# Nanobody design against a Paenibacillus WIAG-tail domain

An aspartate in a loop of the target, the WIAG-tail domain from Paenibacillus, sits among polar side chains of the starting nanobody. Beside it lie more acidic loop residues and a stretch of β-sheet. All structures and outcomes here are predicted by a model, and none comes from experiment.

Target: MSHGAITAEHVSQGAIGPEHVSQGAISSEHVSLGVITPEHCTFSSIRTTSTRTSALQQFGMSSFAFRELDEKIELTIQFEEAYPHENYVFVAMTNHSSCYAVLKSQFADHVVIEIIRIRIGPQPEGSVSWIVIG

Starting nanobody: QVQLQESGGGLVQPGGSLRLSCAASGLDISGNKASWYRQAPGKERELVATTNIETGKTQYADSVKGRFTISRDNAKNTVSLQMNSLKPEDTAVYYCNLWDKDSTRSPLYWGQGTQVTVSS

Predicted starting complex, target first:
């Protein structure tokens, strides 16, 4: 069989099972970058009450600063990749003991959160760390 | 103040085309993330198309891949959505939004929407 004789259209969906591949037959050079998707991972511990999940995880940190008259501020957290739906799990935490983050709205490619300060005082500033799994 | 004005909606037959435009004022769209959302009556909103600021690549909903194209015209400060091969299920109000990456609060702006109706 010549090199490249078998292509994707020659193999039915699900045709390759564990009995077709010898132990150790697949090595790193046999698998192109990006072909293993979250759906290929059956040992994932991700559990959810949602009917749909994705192994795509994104995270980051955003700065905030209150102005003198602000009682709360609104931040938009943009994702590098959009989710195929809005049912992902988003969590965030500030590094300021008098400020906390509240989820306001979820969109496929971003969230809107509010940073709320607990106490009247100096204009607080800090950062919010966030993780999204969906 | 940032304002977004959508235009280009209307009634079109199945298989037809429309080009939506979103004109921005008060914010330079170059280098900022832009997206199109749609919402039909009684349905949840759906992301249709978005840009990726970091790579410049676009993402599309599976339902519109190959038919819709998001683009920018920096000279006119507009974001466009070219919609080809329209189907009745594309009927919705279409909204553009724009993220201001240079703001310390990263505000997101929305347009007022433009109606697209696909029917025979």
């Amino acid at each position: 069989m010549s090199h490249g004789a078998i292509t994707a259209e020659h193999v039915s969906q699900g045709a390759i099972g564990p009995e077709h591949v010898s132990q150790g037959a697949i090595s790193s050079e046999h698998v192109s970058l990006g072909v293993i998707t979250p759906e290929h991972c059956t040992f994932s511990s991700i559990r959810t009450t949602s009917t749909r999940t994705s192994a795509l995880q994104q995270f980051g940190m955003s700065s905030f600063a209150f102005r003198e008259l602000d009682e709360k501020i609104e931040l938009t957290i943009q994702f590098e990749e959009a989710y195929p739906h809005e049912n992902y799990v988003f969590v965030a935490m500030t590094n300021h003991s008098s400020c906390y983050a509240v989820l306001k709205s979820q969109f496929a490619d971003h969230v809107v959160i509010e940073i709320i300060r607990i106490r009247i005082g100096p204009q607080p500033e800090g950062s919010v760390s966030w993780i999204v799994i969906g | 103040q940032v304002q977004l004005q959508e235009s280009g909606g209307g009634l079109v037959q199945p298989g037809g085309s429309l080009r939506l435009s979103c004109a921005a004022s008060g914010l330079d769209i170059s280098g900022n993330k832009a997206s199109w959302y749609r919402q039909a009556p009684g349905k949840e909103r759906e992301l249709v198309a978005t840009t990726n600021i970091e790579t410049g690549k676009t993402q599309y909903a599976d339902s519109v891949k190959g038919r819709f194209t998001i683009s920018r015209d920096n000279a006119k400060n507009t974001v466009s959505l070219q919609m080809n091969s329209l189907k009745p299920e594309d009927t919705a109000v279409y909204y553009c939004n724009l993220w201001d990456k240079d703001s310390t609060r990263s505000p997101l702006y929305w347009g007022q929407g433009t109606q697209v109706t696909v029917s025979s």

Numbering is sequential along each chain and follows no antibody scheme. The aspartate is target D109, met by binder K33, S35, Y37 and T50. The binder's framework covers target F107, CDR2 faces the target loop from E80 to A82, and CDR3 lies along the target strand carrying T76. All mutations are in the binder, each made on the running best.

Mutant 1. W99I shrinks a CDR3 tryptophan that rests on target T76 and Q78. Predicted affinity is about the same, and the starting design stays. Isoleucine keeps both contacts and adds target H110, while binder K33 loses its hydrogen bond to Q78. The large ring appears dispensable.

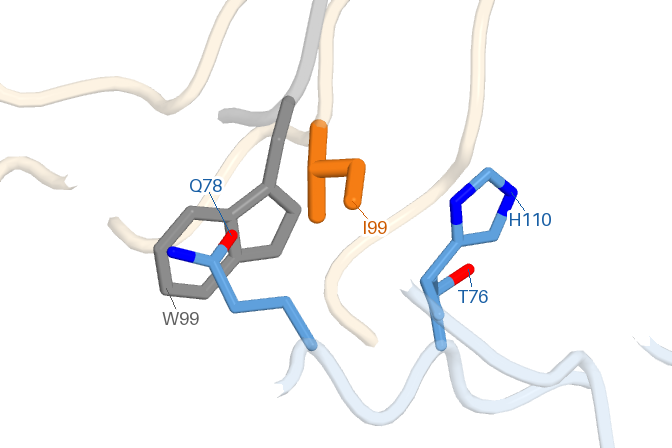
W99I beside target T76, Q78 and H110, with the old side chain gray, the new one orange and target residues blue. The close-ups each come from a single predicted structure, whose polar contacts are dashed; the text counts only contacts that most of the models share.

Mutant 2. S106F replaces a CDR3 serine whose backbone hydrogen-bonds to target T76. The mutant comes out behind in the prediction and is dropped. It cannot be placed reliably on the target; perhaps a phenyl ring is too bulky where the chains run so close.

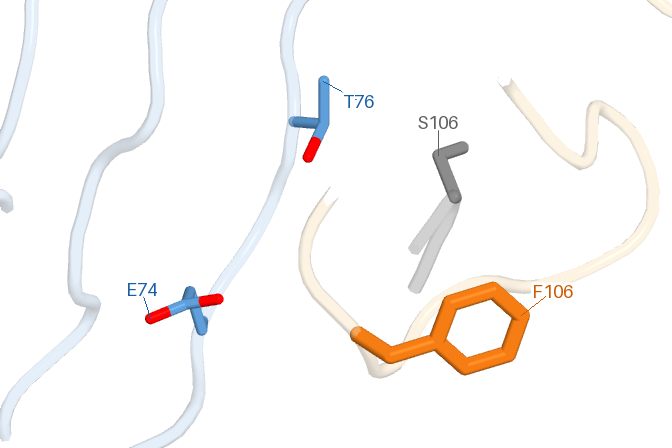
S106F laid onto the earlier design's pose, near target E74 and T76.

Mutant 3. K33E reverses the charge of a CDR1 lysine that hydrogen-bonds to target Q78 and forms a salt bridge with D109. Computed binding goes down sharply, so lysine stays. No dependable pose emerges, but repulsion between the new carboxylate and D109 is a likely cause.

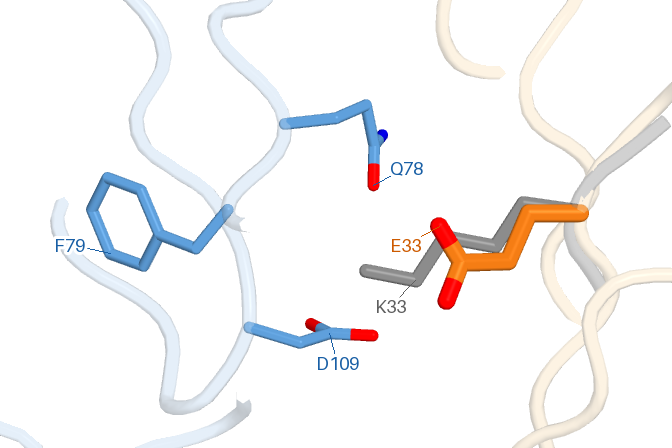
K33E overlaid on the earlier design's pose, with target Q78, F79 and D109.

Mutant 4. K33R/W99I changes both the lysine at target Q78 and D109 and the tryptophan over T76 and Q78. The pair is predicted to bind more tightly and becomes the running best. R33 hydrogen-bonds to the backbone of target F79, and I99 touches target T76, Q78 and H110. Since W99I alone is neutral, arginine's longer reach probably supplies the gain, though it may need the smaller neighbour.

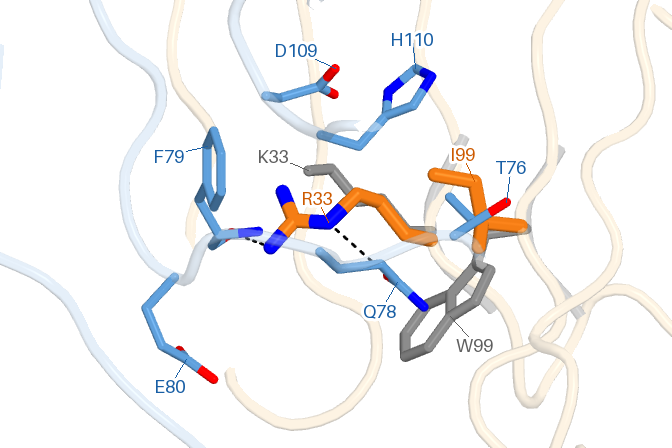
K33R/W99I among target T76, Q78, F79, D109 and H110.

Mutant 5. R33H/Q59R alters the arginine bonded to target F79 and a CDR2 glutamine that lies against target E81 and bonds to the A82 backbone. The predicted loss is large, and neither mutation is kept. The complex is too uncertain to read contacts from. Histidine may be too short, or arginine may fit poorly at 59; the effects cannot be separated.

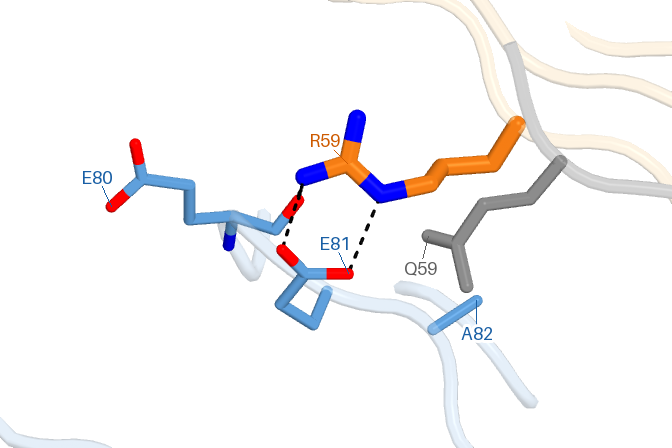
Q59R near target E80, E81 and A82.

Mutant 6. R105Y replaces a CDR3 arginine that pairs with target D70, touches I73 and bonds to the A65 and T76 backbones, but sits near the like charge of target R67. The prediction is level, and the running best stands. Tyrosine keeps the backbone bonds and I73 and adds target L75. Extra packing and less repulsion may just offset the lost salt bridge.

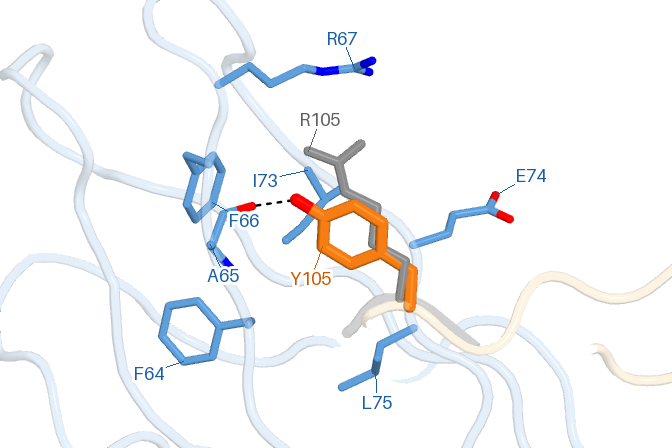
R105Y with target A65, R67, I73 and L75.

Mutant 7. T104D puts an acid in place of a CDR3 threonine resting on target S63. Computed binding hardly moves, and threonine stays. Aspartate finds no lasting partner, while binder N52 and E54 gain contacts with target E80. The S63 contact seems either minor or easily compensated.

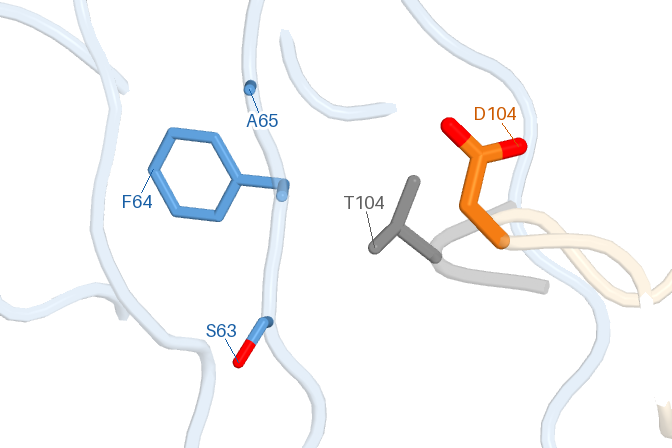
T104D beside target S63, F64 and A65.

Mutant 8. L108P changes a CDR3 leucine that only grazes target T76, H110 and V112. Predicted affinity is higher, and P108 joins the running best. Proline settles against T76 and V112, and new hydrogen bonds link binder Y37, D100 and S103 to target D109, Q78 and T76, respectively. Its ring restricts the backbone and may hold CDR3 in a shape that suits the sheet.

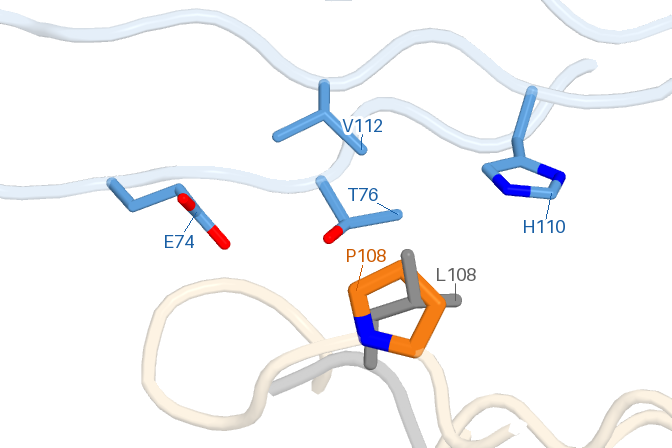
L108P with target E74, T76, H110 and V112.

Mutant 9. R33W/P107S replaces the arginine, now bonded to target Q78, F79 and D109, and a CDR3 proline that skims target E74 and T76. There is no clear predicted change, and neither is carried forward. W33 lies against target Q78 and E80, and S107 hydrogen-bonds to E74. These contacts may make up for the salt bridge, so a positive charge at 33 does not appear essential.

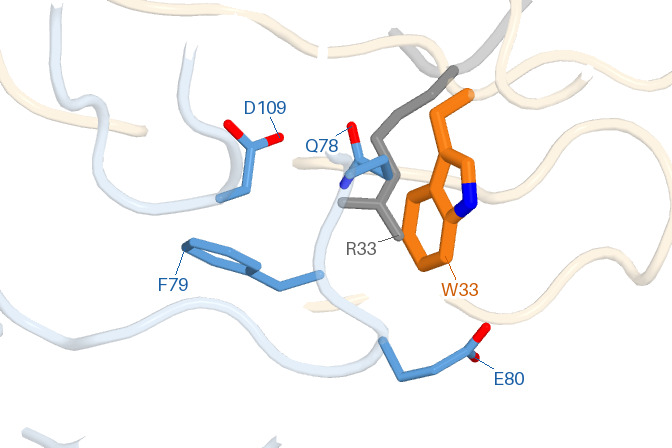
R33W near target Q78, F79, E80 and D109.

Mutant 10. T104D returns on the design carrying P108, where threonine only brushes target S62, S63 and L75. Predicted affinity is essentially unchanged, as is the running best. Aspartate makes similarly faint contact with target S63, E74 and L75, which suggests that neither side chain contributes much.

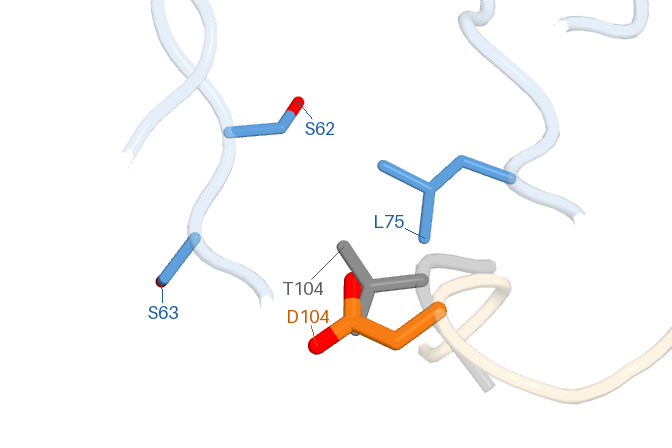
T104D with target S62, S63 and L75.

Mutant 11. Q59W/P108Q exchanges the glutamine on target E81 and A82 and the proline on target T76 and V112. The pair comes out even in the prediction and is set aside. W59 touches A82 without the former backbone bond, while Q108 meets target F107 and V112 and hydrogen-bonds to H110. Glutamine may be a workable alternative to proline, or the two mutations may cancel.

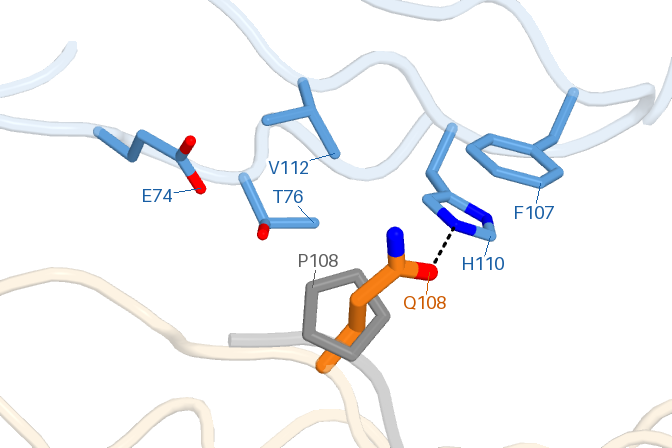
P108Q among target T76, F107, H110 and V112.

Mutant 12. R105Y is made again, now with P108 present and the arginine lacking any stable target contact. It comes out ahead in the prediction and becomes the running best. Y105 bonds to the backbone of target A65 and leans on L75, and binder N52 engages target E80. Unlike in mutant 6, tyrosine costs no salt bridge, which plausibly explains the different outcome.

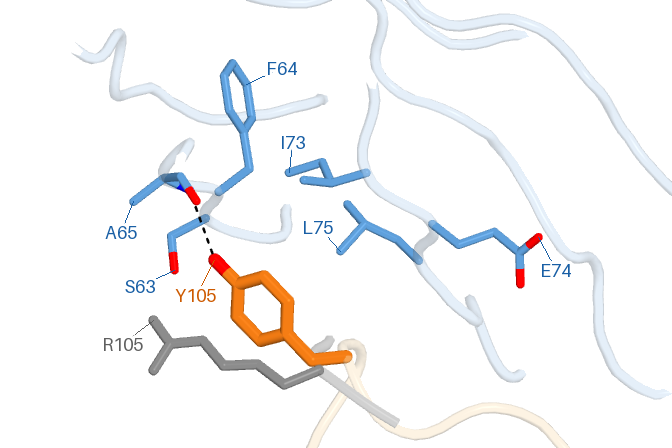
R105Y beside target A65, I73 and L75.

Mutant 13. S35G removes a CDR1 hydroxyl that hydrogen-bonds to target D109. The mutant is predicted to bind more weakly, and serine stays. Glycine offers no replacement contact, and binder N52 lets go of target E80. A new salt bridge from binder K57 to target E81 apparently cannot repay these losses.

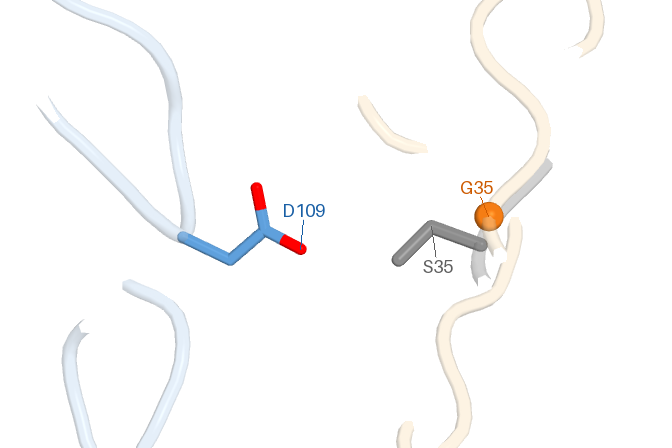
S35G next to target D109.

Mutant 14. T50D changes a CDR2 threonine that also hydrogen-bonds to target D109. Predicted affinity is lower, so the mutation is discarded. D50 presses a negative charge against D109, and the bond from binder S35 disappears too. Swapping a donor for a repelling carboxylate is the likely problem.

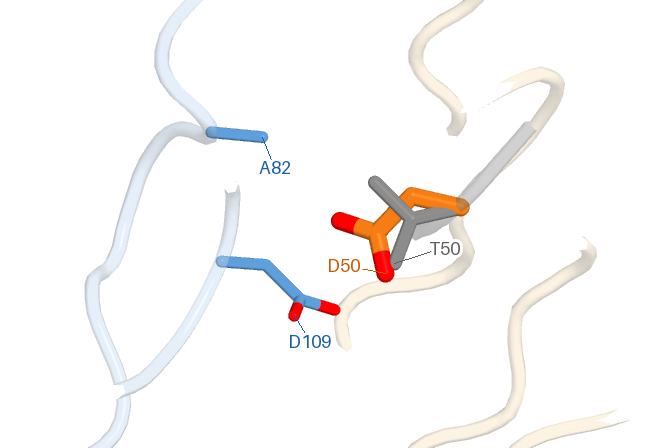
T50D with target A82 and D109.

Mutant 15. S35L/N52S replaces the serine bonded to target D109 and a CDR2 asparagine bonded to the backbone of target E80. Computed binding falls steeply, and the running best holds. L35 sits against D109, binder Y37 loses its bonds to that residue, and S52 makes no lasting contact. Covering a carboxylate with hydrocarbon is probably costly, though N52S may share the blame.

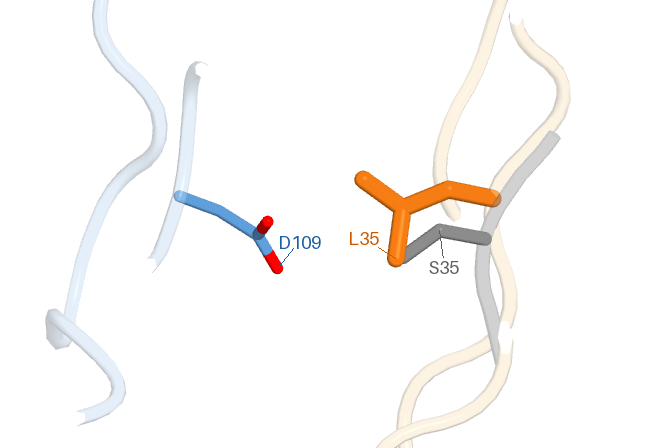
S35L beside target D109.

Mutant 16. Y105A/P108I changes the tyrosine at target A65 and L75 and the proline on target T76, H110 and V112. The mutant comes out far behind in the prediction and is not kept. A105 makes only a backbone bond to T76, I108 touches T76 alone, and binder T104 loses its hold on L75 and T76. Lost packing and a looser CDR3 may both contribute.

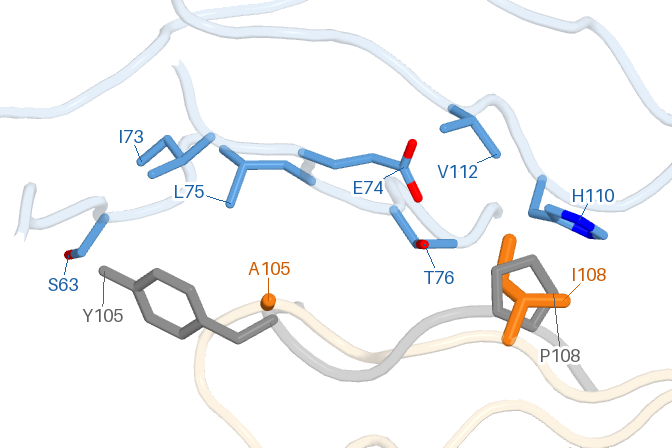
Y105A/P108I with target L75, T76, H110 and V112.

The best design overall is K33R/W99I/R105Y/L108P, from mutant 12. It is predicted to bind far more tightly than the start, with moderate confidence in the modelled interface.

Final nanobody: QVQLQESGGGLVQPGGSLRLSCAASGLDISGNRASWYRQAPGKERELVATTNIETGKTQYADSVKGRFTISRDNAKNTVSLQMNSLKPEDTAVYYCNLIDKDSTYSPPYWGQGTQVTVSS

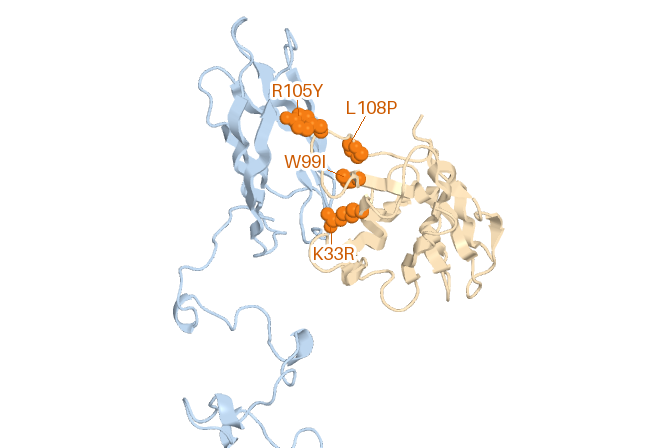
The final complex, with the target pale blue, the binder pale orange and side chains that differ from the start as orange spheres.

The predictions favor a binder that surrounds target D109 with hydrogen-bond donors: small hydroxyl side chains at binder 35 and 50, alongside Y37. Arginine is the favored choice at 33, although tryptophan is tolerated together with P107S. Acids at 33 or 50 and glycine at 35 are best avoided, and leucine at 35 is suspect. Binder Y37, R45 and W110 cover target F107 in the model but are untested, while binder N52 and Q59 supply amides to the backbone of target E80 and A82.

Along the target sheet, the predictions favor a close-fitting CDR3. Isoleucine suffices at 99, serine is preferred to a bulky ring at 106, and proline at 108 sits well on target T76 and V112. Tyrosine at 105, reaching target A65 and L75, gives a predicted gain only once that proline is present, so a neutral mutation can deserve another try after its neighbours change.